Side-chain swaps in a nanobody designed against a protein adenylyltransferase

The target was a protein adenylyltransferase, or possibly one domain of it, and the site spanned helices, strands and adjoining loops.

Target sequence: MYVIETLRRHGKEIRERFSVRRMGVFGSYARGDQREGSDVDILVEFDKPTFDNFMDLSIYLKDLLGKEVDLVTPNSLSPYIRPMVEKEVVWCG

Starting nanobody sequence: QVQLVESGGGLVQAGGSLRLSCAASGRTFSKAYMAWFRRAPGKEREFVAAISWDGGSIYYTDSVKGRFTISRDHAKNTVSLQMNSLRPEDTAVYYCAAFEESEESYGIDLSWGQGTRVTVSA

Computed backbone of the complex, before any changes:
Amino acid sequence: MYVIETLRRHGKEIRERFSVRRMGVFGSYARGDQREGSDVDILVEFDKPTFDNFMDLSIYLKDLLGKEVDLVTPNSLSPYIRPMVEKEVVWCG
Amino acid sequence: QVQLVESGGGLVQAGGSLRLSCAASGRTFSKAYMAWFRRAPGKEREFVAAISWDGGSIYYTDSVKGRFTISRDHAKNTVSLQMNSLRPEDTAVYYCAAFEESEESYGIDLSWGQGTRVTVSA
Repeated sequence: MYVIETLRRHGKEIRERFSVRRMGVFGSYARGDQREGSDVDILVEFDKPTFDNFMDLSIYLKDLLGKEVDLVTPNSLSPYIRPMVEKEVVWCG
Repeated sequence: QVQLVESGGGLVQAGGSLRLSCAASGRTFSKAYMAWFRRAPGKEREFVAAISWDGGSIYYTDSVKGRFTISRDHAKNTVSLQMNSLRPEDTAVYYCAAFEESEESYGIDLSWGQGTRVTVSA
């Protein structure tokens, strides 16, 4: 898929600039049922989880994808939805 | 867990001022950032301003620089956003957020308030 392939292509830059441990797409873009204007749901783990890394990555991804991004870390997922997110996430490597 | 309650929103004419407040309760501390975001009708949530709990780091988005001032009160565990020279494009629901870094979980603990509406009329 366009979004996932784009993220994979930029993976080294993302890991190095923002100290990303791993990153994946979930939600409609992972399932392939996105609508026009849908936010891209991205799950990220940081080796260095700072405010700057989180905010700068959010801005970078919005610019890179040309789409609104909903960036979350594992702690932001409720226990009720976490298993479903973990099932559907497509890791971008 | 942090609970965040915003207040101070309302209707104001262009050029006017408002002061938003965010009260944080629950376990919070030391390395957290408090931030304001806003969501205008039909748009996505955008960053407005942030301040660290120790007050050493303050950030603003370019469109509010010089007009908005973020400040904190350690004793009351609150953060305020003084909004001056308001413009119609500042119309939005303003959300308070708390960011706490968690190296052990490779992530950020994020808490959001319910929002307070600001309407700036021409």

The target's site included helical residues F51, D52, F54, M55, D56, I59 and P74 to S76, strand residues R21 and V44 to F46, and loop residues P49, T50 and T73. Numbering ran sequentially along each chain and followed no antibody scheme. All structures and binding effects described here were computed, not measured. Each variant carried one swap in the binder and was compared with the incumbent, the best design up to that point.

Carrying L to I at position 110, in CDR3, the binder was predicted to attach far more firmly. The starting design could not be placed reliably on the target, whereas this variant docked with I110 against target F54. Because the side chains are isomers, shape probably mattered. The variant became the incumbent.

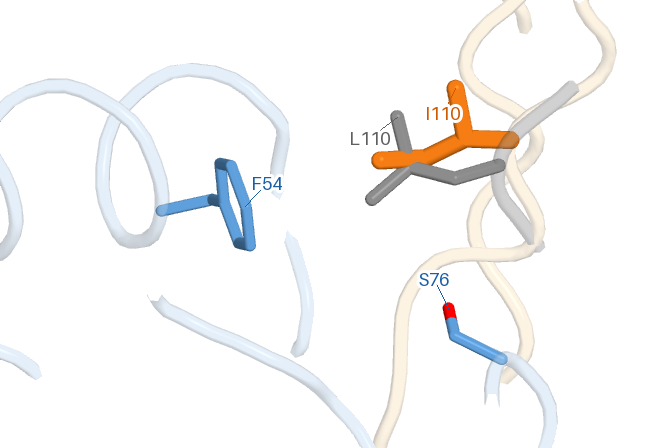
L to I at position 110, with the old side chain gray, the new one orange, and target F54 and S76 blue. Each close-up shows one of several predicted models, with close polar atoms joined by dashes; the description keeps to bonds found in a majority of the models.

E to L at position 101, in CDR3, was a strongly affinity-reducing change in the modelled complex. E101 had rested on target P49 and T50 and hydrogen-bonded to the backbone of target F51. A leucine side chain cannot form that bond, which may explain why no dependable binding mode remained.

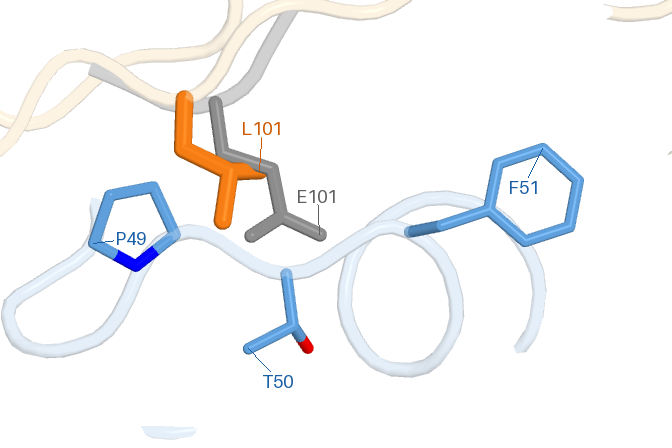
E to L at position 101, beside target P49, T50 and F51.

The swap of F to M at position 99, in CDR3, enhanced predicted affinity and was kept. Both side chains lay against target F51 and F54, so flexible methionine may simply have fitted those rings better. Elsewhere, binder D109 gained contact with target N75, while binder S105 lost its hydrogen bond to that residue.

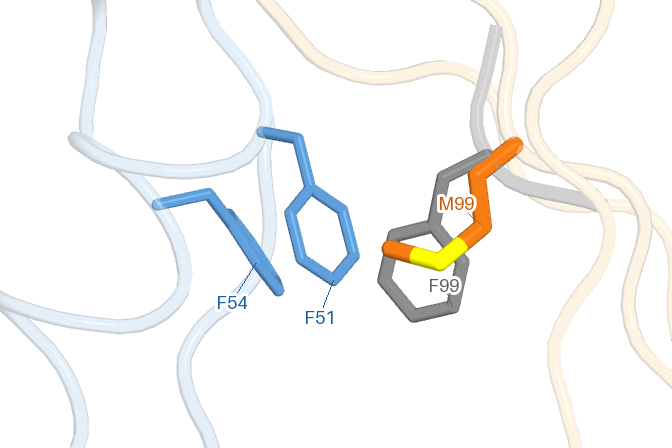
F to M at position 99, with target F51 and F54.

I to F at position 110 pushed computed binding upward and was carried forward. Target F54 remained the partner, perhaps better matched by another aromatic ring. Binder Y59 also gained contact with target M55 and a hydrogen bond to target D56, although binder I108 left target T50 and binder E44 approached the similarly charged target D70.

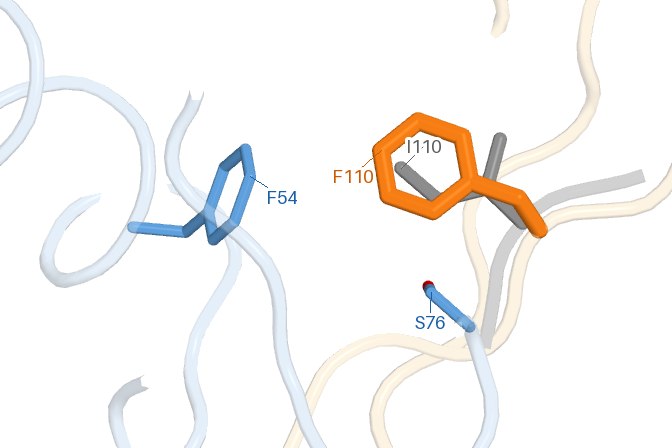
I to F at position 110, near target F54 and S76.

With S to R at position 105, in CDR3, the nanobody was expected to bind far less strongly. S105 had only grazed target P74 and N75, and arginine settled against N75. The contacts did not explain so large a loss.

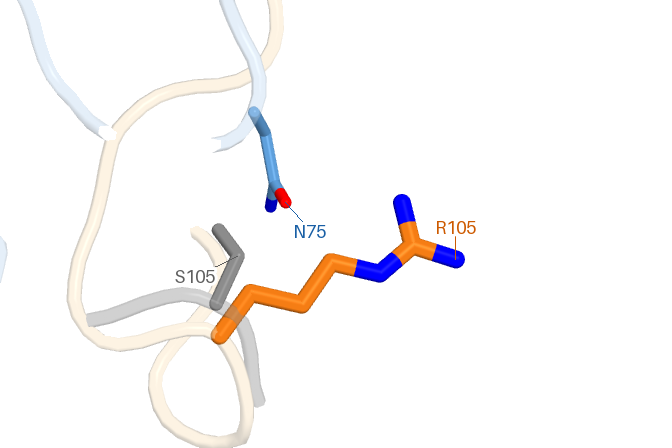
S to R at position 105, beside target N75.

Carrying Y to S at position 106, in CDR3, the binder was predicted to attach much less firmly. Y106 had lain across target R21, E45 and F46, with a main-chain hydrogen bond to the backbone of F46. Serine gave no credible docking, suggesting that the ring helped hold the loop against the target's strand.

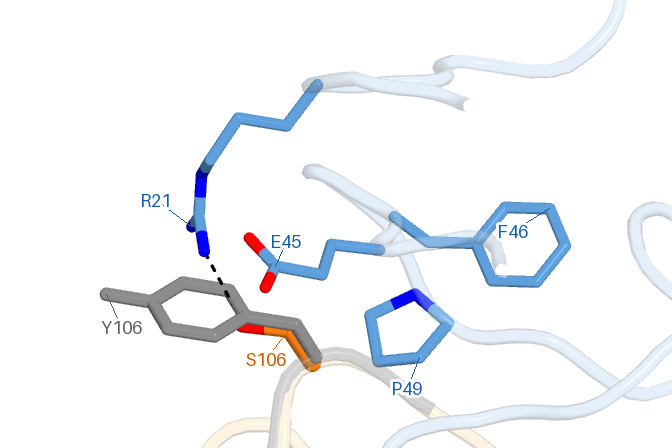
Y to S at position 106, with target R21, E45, F46 and P49.

Y to N at position 59, in CDR2, was modelled as a sharply affinity-reducing change. Y59 had covered target F51, M55 and I59 while hydrogen-bonding to target D52 and D56. Asparagine, presumably too short and polar for this double role, made no lasting contact, and binder M99 came away from target F54.

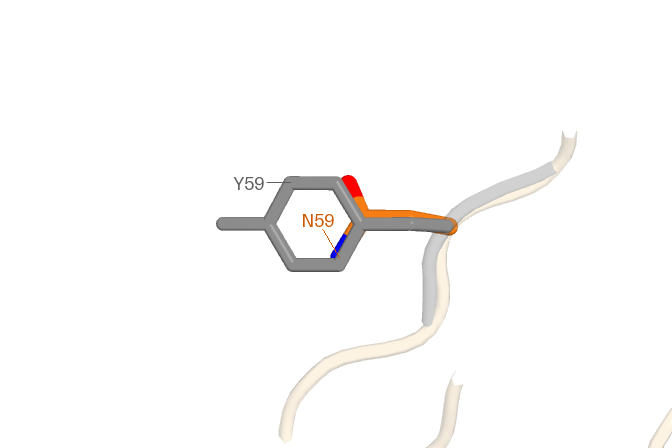
Y to N at position 59, with the old binder superimposed on the new pose.

The swap of I to L at position 108, in CDR3, reduced predicted affinity. Leucine preserved the contact with target F54 and the backbone hydrogen bond to target T73, and also reached target F51. However, binder M99 lost target F54, so the altered branching may have disturbed neighbouring packing.

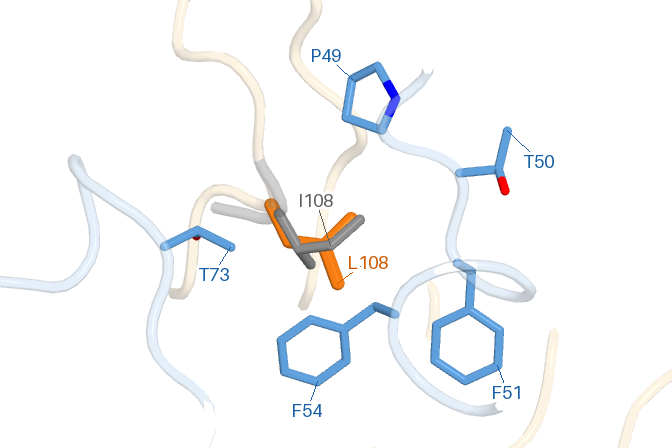
I to L at position 108, among target P49, T50, F51, F54 and T73.

Y to W at position 33, in CDR1, pushed computed binding downward. Either ring met target F51, but with tryptophan, binder Y59 lost its hydrogen bond to target D56, and binder M99 and F110 parted from target F54. The added bulk probably propped the surfaces apart.

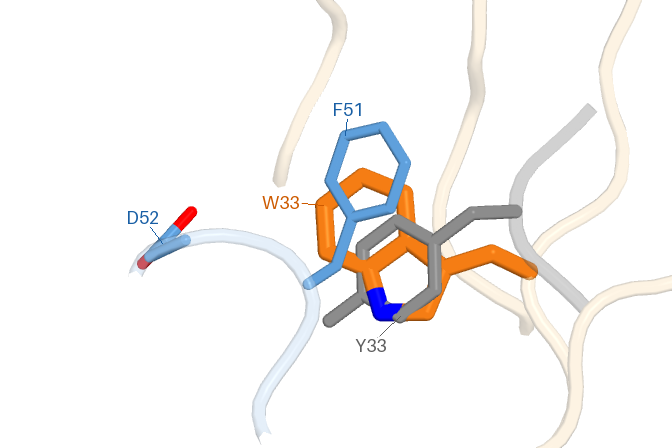
Y to W at position 33, near target F51 and D52.

With D to Y at position 109, in CDR3, the nanobody was expected to bind much less strongly. D109 had touched and hydrogen-bonded to target N75, whereas the variant had no well-defined placement. A large ring was apparently a poor substitute for a compact carboxylate beside that amide.

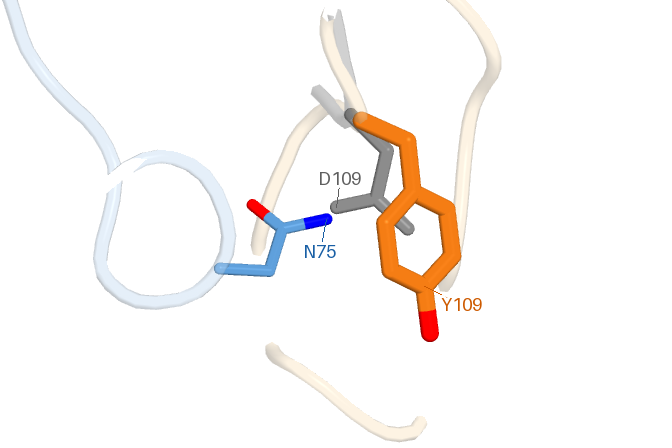
D to Y at position 109, beside target N75.

Carrying F to L at position 110, which restored the starting residue, the binder was predicted to attach less firmly. Leucine gave up the packing against target F54 and merely brushed target S76. Hydrophobicity alone seemed insufficient here without a shape that reached F54.

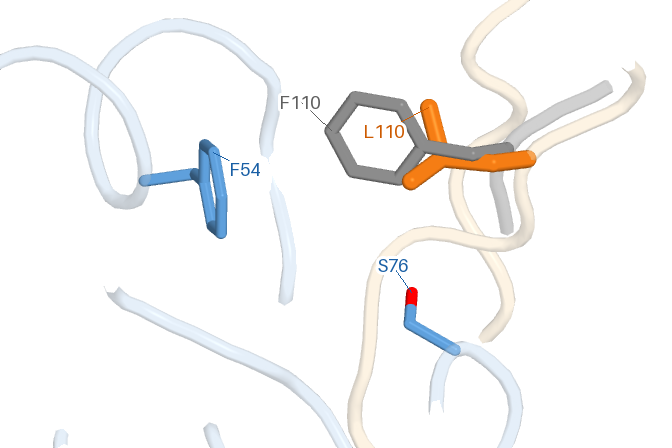
F to L at position 110, with target F54 and S76.

M to L at position 99 was an affinity-reducing change in the modelled complex. Leucine retained target F51 but not F54, possibly because it lacks methionine's reach. Binder F110 also lost target F54, and the hydrogen bond from binder Y59 to target D56 disappeared.

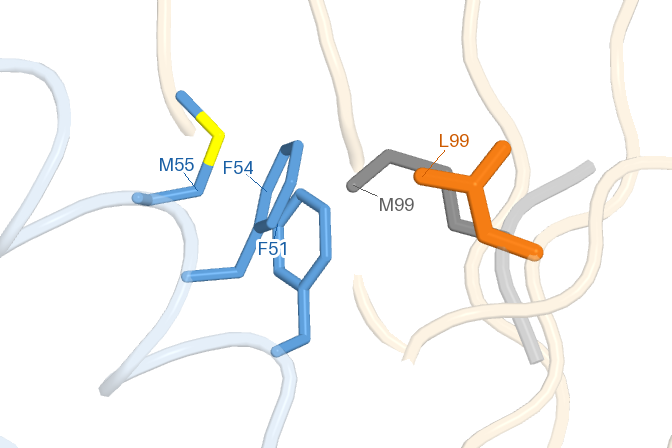
M to L at position 99, near target F51, F54 and M55.

The swap of Y to E at position 59 greatly reduced predicted affinity. Glutamate sustained none of tyrosine's packing or hydrogen bonds, and was plausibly repelled by target D52 and D56. The losses spread, as binder F47, A50 and M99 separated from target M55, F51 and F54, respectively.

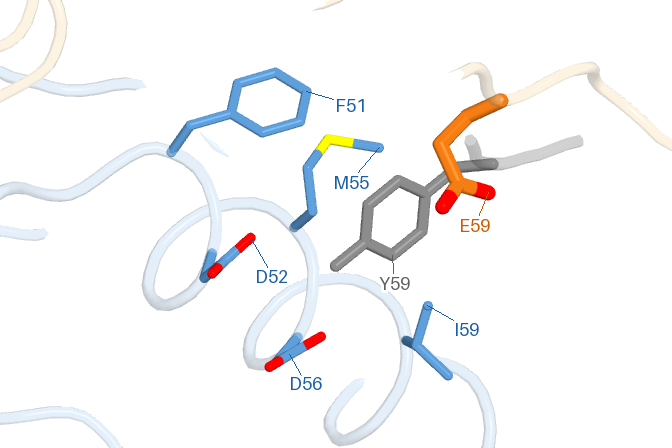
Y to E at position 59, with target F51, D52, M55, D56 and I59.

D to I at position 109 pushed computed binding steeply downward. Isoleucine still touched target N75 but lost the hydrogen bond, and a renewed bond from binder S105 to N75 did not compensate. Together with the tyrosine variant, this suggested a need for a small polar acceptor.

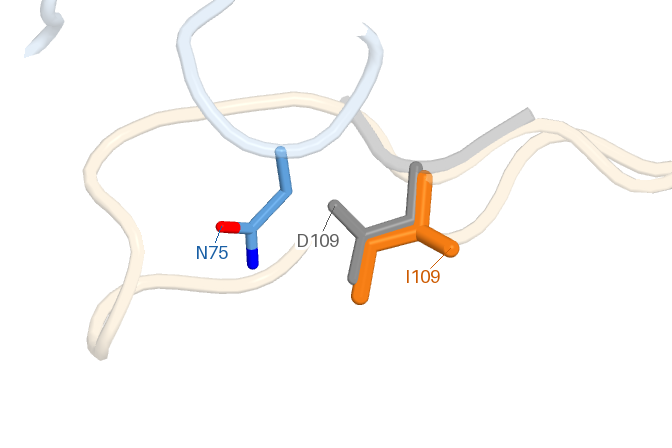
D to I at position 109, next to target N75.

With Y to V at position 106, the nanobody was expected to bind far less strongly. Tyrosine's contacts with target R21, E45 and F46 gave way to an uncertain placement. Since neither valine nor serine served, the broad aromatic surface was probably what mattered.

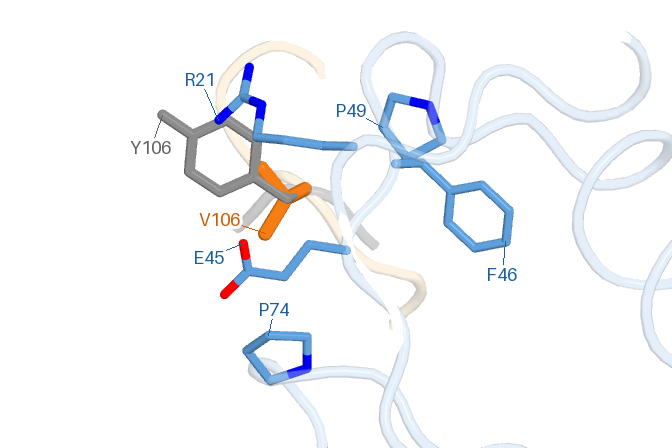
Y to V at position 106, among target R21, E45, F46, P49 and P74.

Carrying Y to G at position 33, the binder was predicted to attach more firmly, and it became the incumbent. Glycine scarcely reached target F51, where tyrosine had rested, but binder A50 gained contact with target M55 and binder Y59 with target D56. Binder E44 also moved clear of target D70. Removing bulk may have let CDR2 seat more closely, consistent with the penalty for tryptophan.

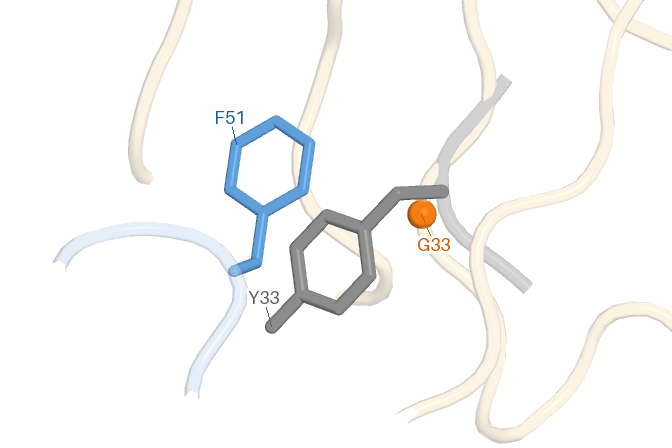
Y to G at position 33, beside target F51.

I to L at position 108, repeated on this incumbent, was again modelled as an affinity-reducing change. Isoleucine by then contacted target T50 as well as F54. Leucine kept F54 and the backbone hydrogen bond to target T73 but lost T50, which suggested that isoleucine's branching fitted better in both backgrounds.

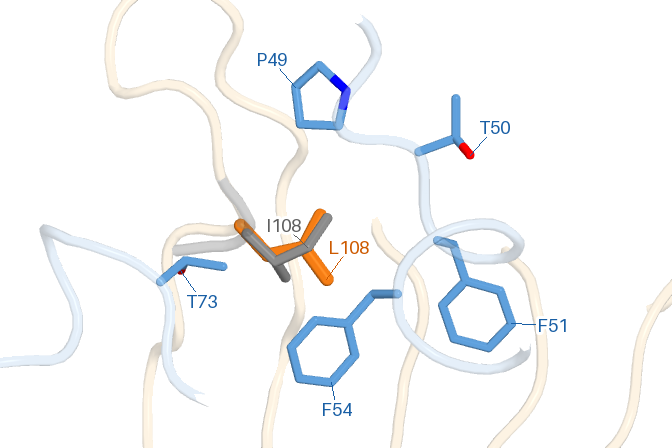
I to L at position 108, with target P49, T50, F51, F54 and T73.

The best design differed from the start by Y to G at position 33, F to M at position 99 and L to F at position 110, the last by way of isoleucine. It had a confidently modelled interface and was predicted to bind far better than the start.

Final nanobody sequence: QVQLVESGGGLVQAGGSLRLSCAASGRTFSKAGMAWFRRAPGKEREFVAAISWDGGSIYYTDSVKGRFTISRDHAKNTVSLQMNSLRPEDTAVYYCAAMEESEESYGIDFSWGQGTRVTVSA

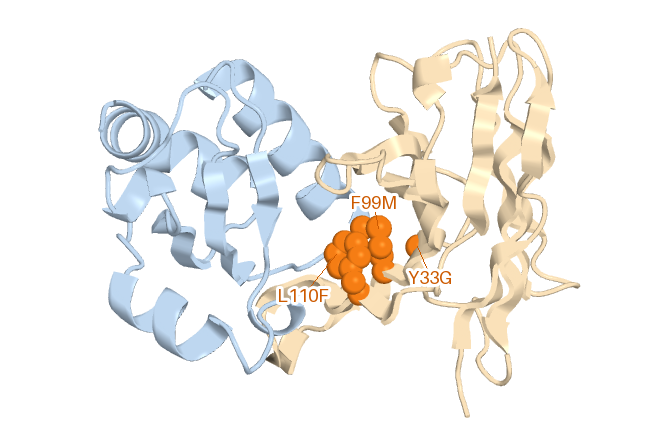
The final complex, with the target pale blue, the binder pale orange and side chains that differ from the start as orange spheres.

Overall, the predictions favored a binder that covered target F51, F54 and M55 with well-fitted hydrophobic side chains: flexible methionine at 99, β-branched isoleucine at 108 and aromatic phenylalanine at 110, supported by binder F47 and A50. They favored tyrosine at 59, which combined packing with hydrogen bonds to target D52 and D56, and tyrosine at 106 against the target's strands. Hydrogen-bond acceptors completed the interface, with binder E101 at the backbone of target F51 and binder D109 at target N75. Small residues were preferred at binder positions 33 and 105. The predictions disfavored leucine at 99, 108 or 110, loss of either key tyrosine, an acid facing the target's aspartates, hydrophobic replacements at 101 or 109, and added bulk at 33 or 105.